Binding this site on interleukin-1, an inflammatory cytokine, here from an odd-toed ungulate, poses a mixed chemical problem. The surface sets positively charged arginines among hydrophobic and aromatic side chains, and a partner that covers a charged or polar group displaces its water, a cost that has to be repaid. The binder is a 125-residue nanobody, numbered sequentially along its chain. All structures and binding outcomes here come from computation, not from experiment.

Target sequence: MCSLPMARYYIIKDADQKSLYLKAGQLLVGDPDSDNCCAEKICILPNRGLDRTKVPIFLGIQGGSRCLACVETGDGPSLQLEDVNIEDLYKGGEEATRFTFFQRSMGSAFRLEAAAWPGWFLCGPAEPQQPVRLTKESEPSPCTEFYFEQSR

Starting nanobody: QVQLQESGGGLVQAGGSLRLSCAASGHTGSVDIMGWFRQAPGKEREFVGAIIVGGGETSYADSVKDRFTISRDNAKNTVYLEMNNLKPEDTAVYYCAAIKDFYIISKDEDDYDYWGQGTQVTVSS

Predicted complex (target, then binder):
């Protein structure tokens, strides 16, 4: 008894109006036009398996065919892009914590906290055309502040 | 299917207060955003404010910021619009609206999946 929602698509920008986009299999933040690319339309669906007061979401790329994941490395958590359909994550029944971010409001911006790694947030480095990564919240930083612009 | 029913509209003097209610019924578990739009005579419908049901975060139009407050009673599947320091320009039909399966508040009415029938608020000077 599960109805599939229609995913919604957003262009994600940082505080400097740089956009998230894909190049050569990497999710970068910068000016997509400089790399002959377009801003990536990020697909968003809720994680219904977690406490909704934490605003848990999945983030998909390439139409939701791949998702952002937070995985353990020897040096702490790392952001990976995994070949998982976002609608399969939404349907539930499997461990989805590594794909989950908590949407934290910060004025008109949002921060995206990795559910699997409390205190770690999605970050776009200040230098353009650099990969999106995870950073630890030891100090507030503009690199963890994002704006969602509706696309479609 | 979700049904939204507004109540609490009426006539109020400028400077006064009014609280609107919007009760949701049906398959409300998938409703993640509830909010309010308004339409004055001869004008386009405009965003007033909304709340993320689970997290409680709110967003408001600039024209009502600091005067209007949105809150929710989870047990009743009801959201409220508390309107204070009302002005004649707040006169409008107020509509409750909801977004299914999404956590980002939108001021674009085309993103709202469900709508109430509206309740009239009239602010006299």
């Amino acid at each position: 008894m599960c109805s599939l929602p229609m995913a919604r698509y957003y262009i994600i920008k940082d505080a400097d109006q740089k956009s998230l986009y894909l190049k050569a299999g990497q999710l970068l933040v910068g000016d997509p036009d400089s790399d002959n690319c377009c801003a990536e339309k990020i697909c968003i669906l809720p994680n219904r398996g977690l406490d909704r007061t934490k605003v848990p979401i999945f983030l998909g790329i390439q139409g939701g065919s791949r998702c952002l994941a937070c995985v353990e490395t020897g040096d702490g958590p790392s952001l990976q892009l995994e070949d998982v359909n976002i609608e399969d994550l939404y349907k539930g029944g499997e461990e989805a914590t590594r794909f989950t971010f908590f949407q934290r409001s910060m004025g008109s911006a949002f921060r995206l906290e990795a559910a699997a790694w409390p205190g770690w947030f999605l970050c776009g480095p200040a230098e353009p055309q650099q990969p999106v990564r995870l950073t630890k919240e030891s100090e507030p930083s503009p690199c963890t502040e994002f704006y969602f612009e509706q696309s479609r | 299917q979700v049904q939204l029913q507004e109540s609490g509209g009426g006539l109020v003097q400028a400077g006064g207060s009014l609280r609107l209610s919007c009760a949701a019924s049906g398959h409300t578990g998938s409703v993640d955003i509830m909010g309010w739009f308004r339409q004055a005579p001869g004008k386009e419908r405009e965003f007033v404010g909304a709340i993320i049901v689970g997290g409680g975060e709110t967003s408001y139009a600039d024209s009502v910021k600091d005067r209007f407050t949105i809150s929710r009673d989870n047990a009743k599947n009801t959201v409220y619009l508390e309107m204070n320091n009302l002005k004649p320009e707040d006169t409008a039909v107020y509509y409750c609206a909801a977004i299914k399966d999404f956590y980002i508040i939108s001021k674009d009415e085309d993103d709202y999946d469900y709508w109430g029938q509206g309740t009239q608020v009239t602010v006299s000077s």

Each variant is compared with its parent, the best design so far. The first parent is the starting nanobody, which the model cannot place on the target with confidence.

G55W/Y103L, in the binder's CDR2 and CDR3, is predicted to impair binding. One mutation replaces glycine with a bulky indole, and the other trades an aromatic ring and its hydroxyl for an aliphatic group. With neither design reliably placed, contacts cannot explain the result.

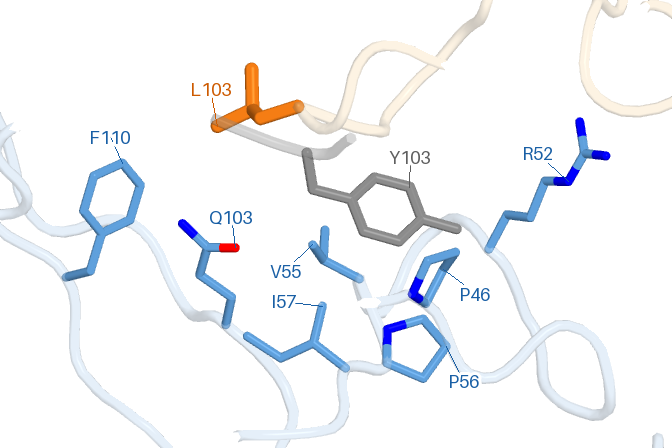
Y103L near target P46, V55 and I57, with the old side chain in gray, the new one in orange and target residues in blue, as in all the close-ups. The close-ups each come from a single predicted structure, whose polar contacts are dashed; some don't hold up in repeat predictions, and the text doesn't count them.

V31I/E57R is expected to be a weaker binder. It slightly enlarges a CDR1 side chain and reverses a CDR2 charge. Added positive charge may suit an arginine-rich site poorly, but there is no dependable pose to support that idea.

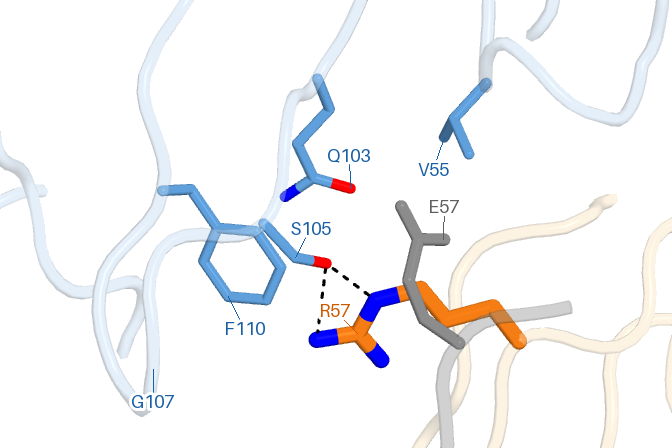
E57R with target V55, Q103 and S105.

With E57D/Y103L, predicted affinity falls. Aspartate keeps the CDR2 charge on a shorter side chain, while leucine again replaces the CDR3 tyrosine. The placement remains uncertain, and neither mutation can be blamed alone.

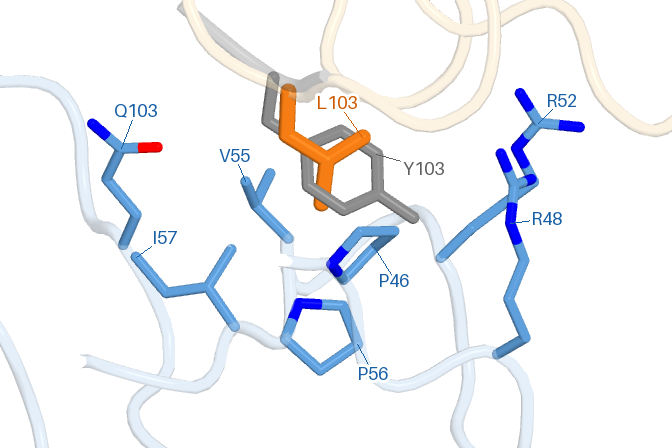
Y103L with target P46, R48, V55 and I57.

S30D, in CDR1, is predicted to improve binding. The nanobody now takes a well-defined pose, in which its D30 forms a salt bridge and a backbone hydrogen bond with target R48. Aspartate plausibly helps settle the loop against this helix-flanking arginine in a way that serine does not. This variant becomes the parent.

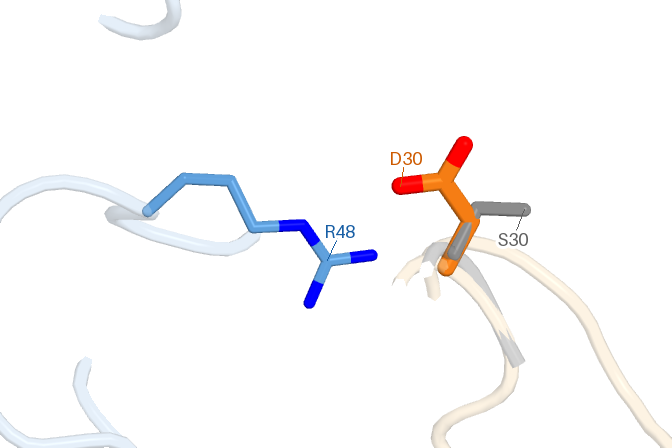
S30D beside target R48.

G54R/D101L is predicted to destabilize the complex severely. In the parent, CDR2 residue G54 grazes target R52 and T53, while CDR3 residue D101 forms a salt bridge with target R48 and a hydrogen bond with target Y90. Leucine can make neither bond, and the new arginine would bring like charges together. Either could account for the pose becoming unreliable.

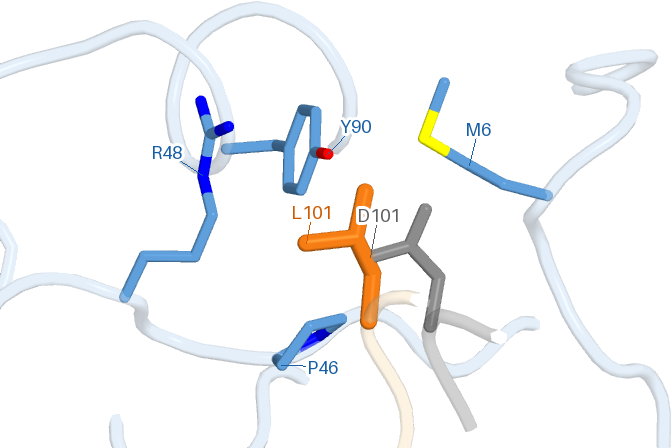
D101L with target P46, R48 and Y90.

D101S alone makes the nanobody far less likely to bind, by the model. The pose again loses its definition, showing that this parent depends on binder position 101. Serine is uncharged and probably too small to replace aspartate's bonds to target R48 and Y90 with contacts of its own.

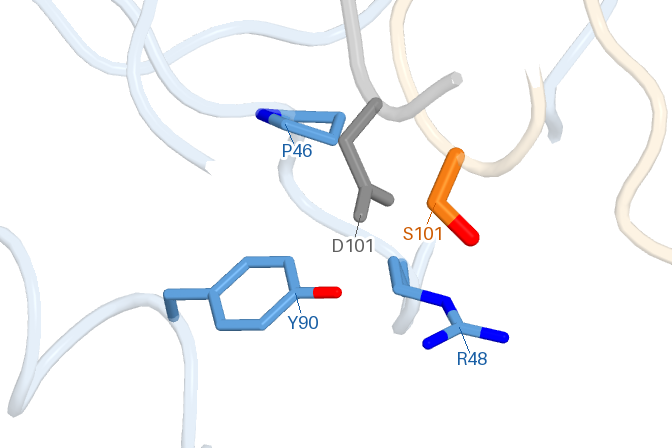
D101S with target P46, R48 and Y90.

Predicted affinity falls sharply with D30S/G54L. The variant undoes the mutation that first gave a defined pose against target R48, and it adds a branched side chain beside target R52 and T53. The reversion could suffice to explain the uncertain placement, so little is learned about leucine.

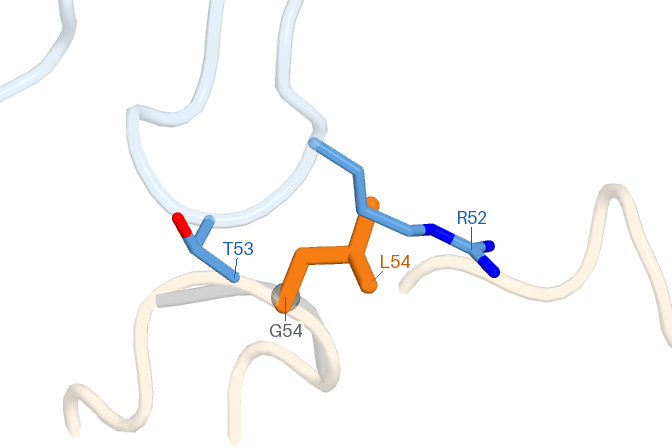
G54L laid onto the parent's pose, with target R52 and T53.

I52W, in CDR2, is expected to be a much weaker binder. The parent's isoleucine makes only glancing contact with target V55 and Q103, and the variant has no trustworthy pose. A light contact need not mean spare room: the rigid indole may crowd the target or disturb the binder's own loops.

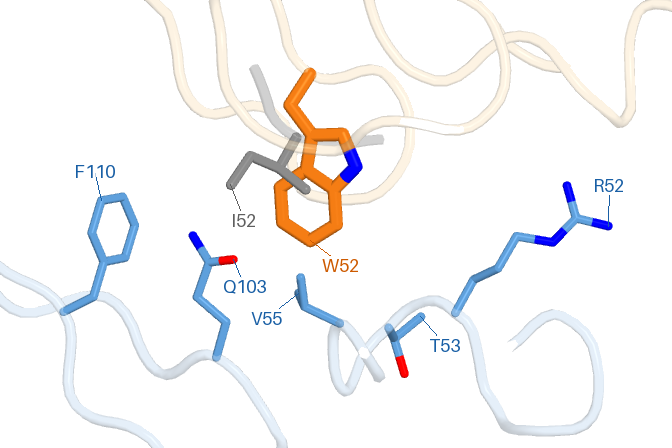
I52W with target T53, V55 and Q103.

D30G/G54Q is predicted to impair binding greatly. Glycine removes the side chain that paired with target R48 and may loosen CDR1, while glutamine adds bulk beside target R52 and T53. The model no longer settles on a pose, and the two effects cannot be separated.

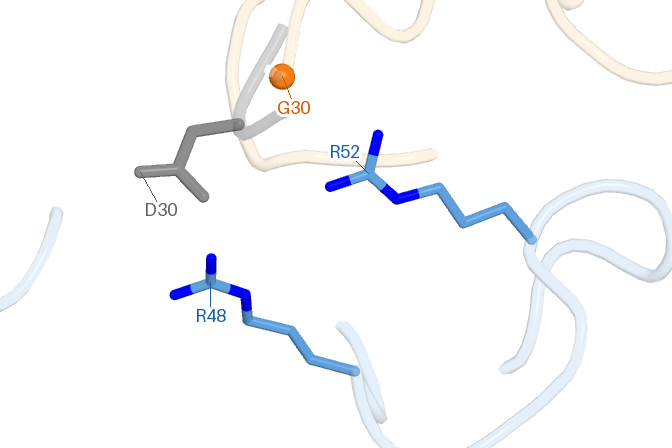
D30G with target R48 and R52.

G54E is predicted to destabilize the complex. A carboxylate might seem a natural partner for nearby target R52, yet glycine's light contact gives way to an uncertain pose. Because this mutation stands alone, it suggests that binder position 54 has little tolerance for a long side chain, even one of complementary charge.

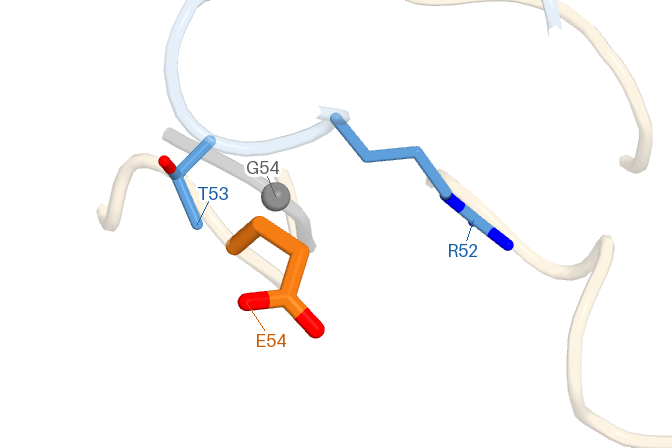
G54E beside target R52 and T53.

With G55A/E57T, both in CDR2, predicted affinity rises. Binder A55 still brushes target T53 and V55, though no longer R52, and T57 only skims target S105, against which the glutamate had packed and hydrogen bonded. These thinner contacts do not explain the gain. Alanine may stiffen the loop, or threonine may avoid the cost of partly burying a charge. Both mutations pass into the new parent.

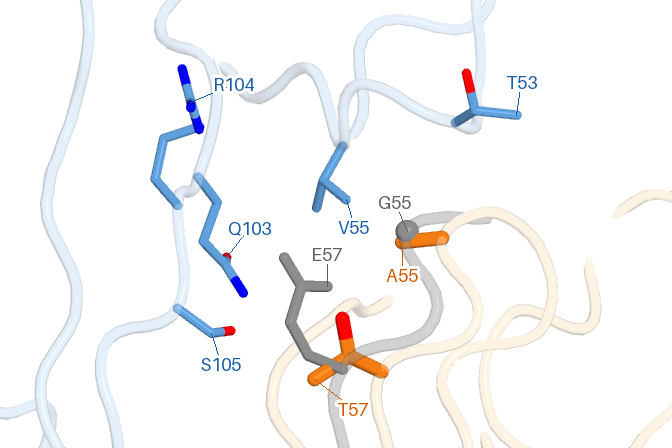
G55A and E57T with target T53, V55, Q103 and S105.

D30N leaves predicted binding essentially unchanged, and the parent is kept. Asparagine loses the salt bridge to target R48 but preserves the backbone hydrogen bond. In this parent, then, the charge is dispensable. What aspartate and asparagine share, a short, planar polar group, may matter more.

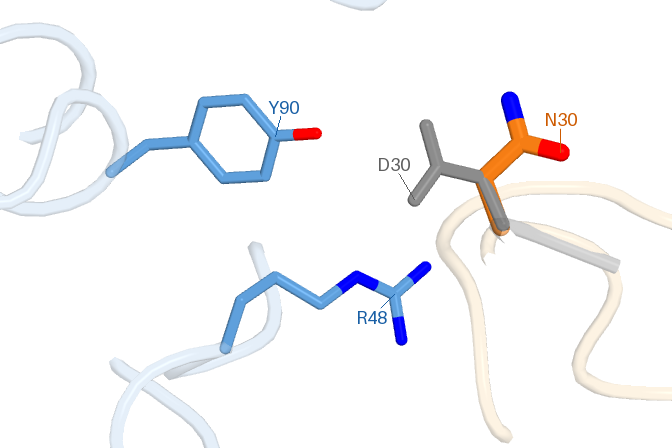
D30N with target R48 and Y90.

F102W, in CDR3, is expected to be a weaker binder. Phenylalanine lies against target R8, Y10 and I44, all on strands. Tryptophan keeps the first two contacts and adds a hydrogen bond to Y10, but loses I44. The larger ring probably fits less well, and the new bond does not make up for it.

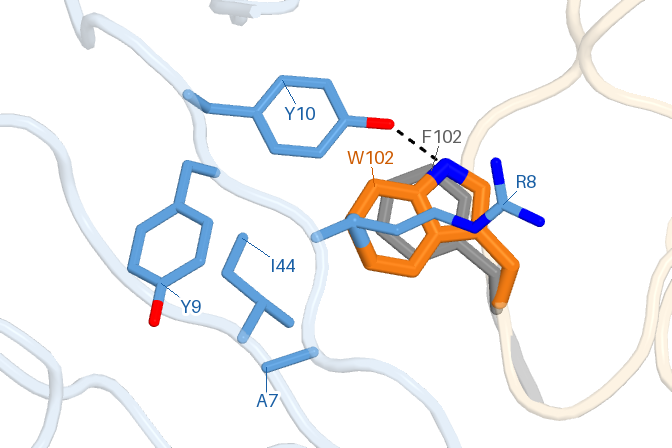
F102W with target R8, Y10 and I44.

F102Y makes no appreciable difference to predicted affinity and is not kept. Tyrosine still rests on target R8 but gives up packing against Y10 and I44, and it hydrogen bonds to the backbone of target M6. Binder T57 also gains a hydrogen bond to target S105. The gains and losses appear to cancel.

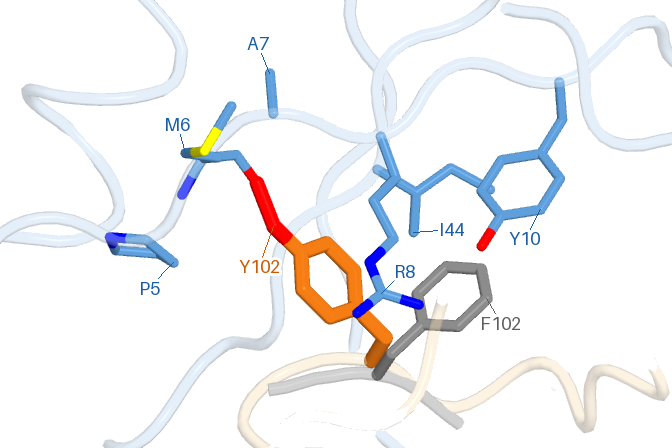
F102Y with target M6, R8, Y10 and I44.

F102N/Y103P is predicted to stabilize the complex greatly. Binder N102 keeps the packing against target R8 and Y10, and it hydrogen bonds to Y10 and to the backbone of I44. Binder P103 retains tyrosine's packing on target V55 and I57, while giving up contact with P46 and hydrogen bonds to R48 and Q103.

The effects spread: binder I104 now packs against target I44, D111 packs against target Q150 and T57 hydrogen bonds to target S105, although binder D101 leaves target P46. Proline may hold CDR3 in a suitable shape while the compact asparagine reaches the strand's backbone, but neither mutation is tested alone. The pair is carried forward in the new parent.

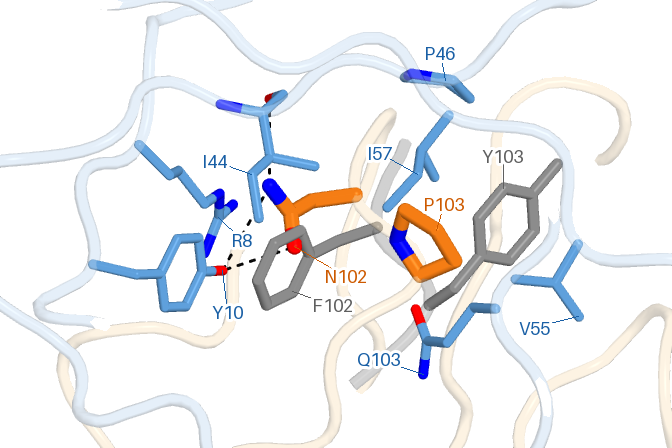
F102N and Y103P with target R8, Y10, I44, V55 and I57.

G29Y/D101Y is about as likely to bind as its parent, by the model, and is not adopted. In CDR1, Y29 keeps glycine's backbone hydrogen bond to target R52. Binder Y101 loses the salt bridge to target R48 and the hydrogen bond to Y90, but packs against Y90 as well as P5. Hydrogen bonds from binder T57 to target S105 and from binder D111 to target Q150 also disappear. Aromatic packing may compensate where serine could not, although the different parent and the accompanying mutation cloud that comparison.

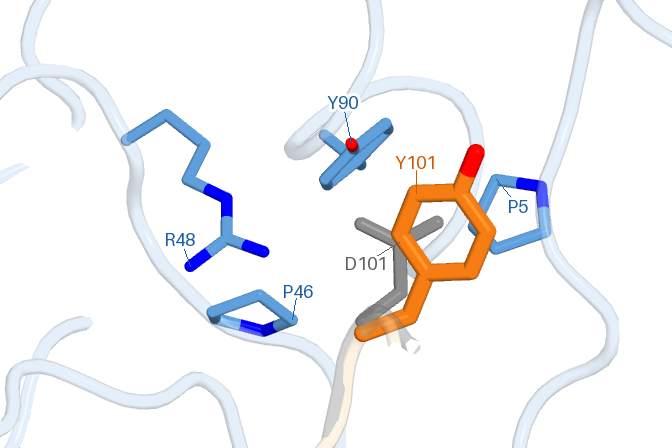
D101Y with target P5, R48 and Y90.

G54A is predicted to be neutral, so the parent stays. Alanine turns a glancing contact into packing against target R52. Binder P103 gains contact with target P46, while binder N102 stops packing against target Y10. A methyl group seems to fit here without any net benefit.

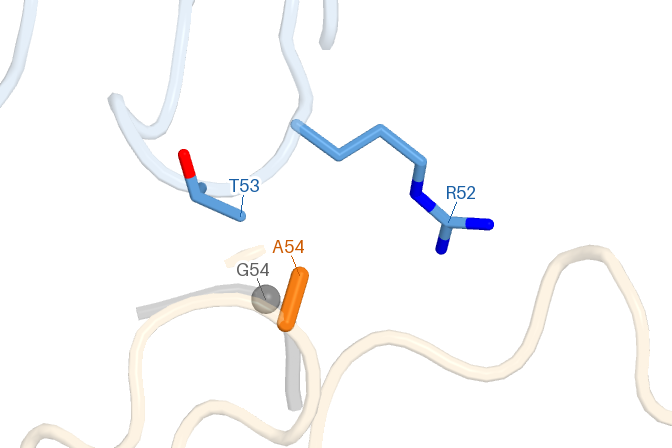
G54A beside target R52 and T53.

The best design overall carries S30D/G55A/E57T/F102N/Y103P. It has a confidently modelled interface and is expected to be a far stronger binder than the starting nanobody.

Its sequence is: QVQLQESGGGLVQAGGSLRLSCAASGHTGDVDIMGWFRQAPGKEREFVGAIIVGAGTTSYADSVKDRFTISRDNAKNTVYLEMNNLKPEDTAVYYCAAIKDNPIISKDEDDYDYWGQGTQVTVSS

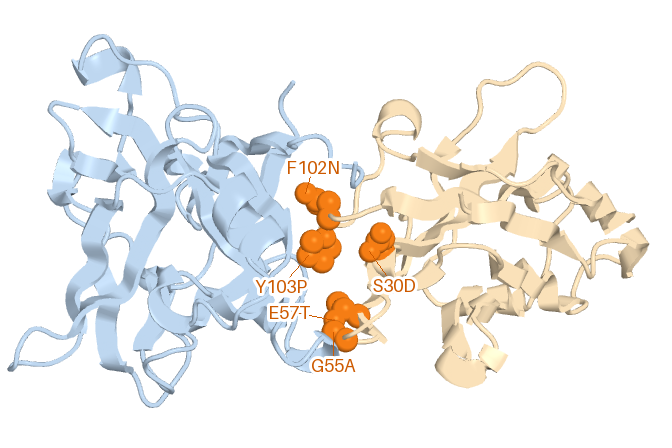
The whole final complex, with the target in pale blue, the binder in pale orange and the side chains that differ from the start as orange spheres.

Against this target, the predictions favor a binder that meets the arginines with carboxylates and backbone hydrogen bonds. In CDR1, the backbones of G29 and V31 engage target R52, that of D30 engages R48, and D32 forms salt bridges with both. Binder position 30 does best with aspartate or asparagine. In CDR3, D101 links target R48 and Y90, and tyrosine may be able to stand in for it. Binder D111 pairs with target R152 and D113 with target R8, although these two, like D32, are never mutated.

Along the target's strands, the model prefers a compact polar residue and a proline, N102 and P103, taken together. The first hydrogen bonds to target Y10 and the I44 backbone, and the second covers target V55 and I57, while the hydrophobic binder I104 rests on target Y10, I44 and F148. In CDR2, it favors small residues: glycine or alanine at 54, and alanine at 55 combined with threonine at 57, facing target S105. The predictions argue against tryptophan at binder positions 52 and 102, serine at 101, and glutamate or, less certainly, other long side chains at 54.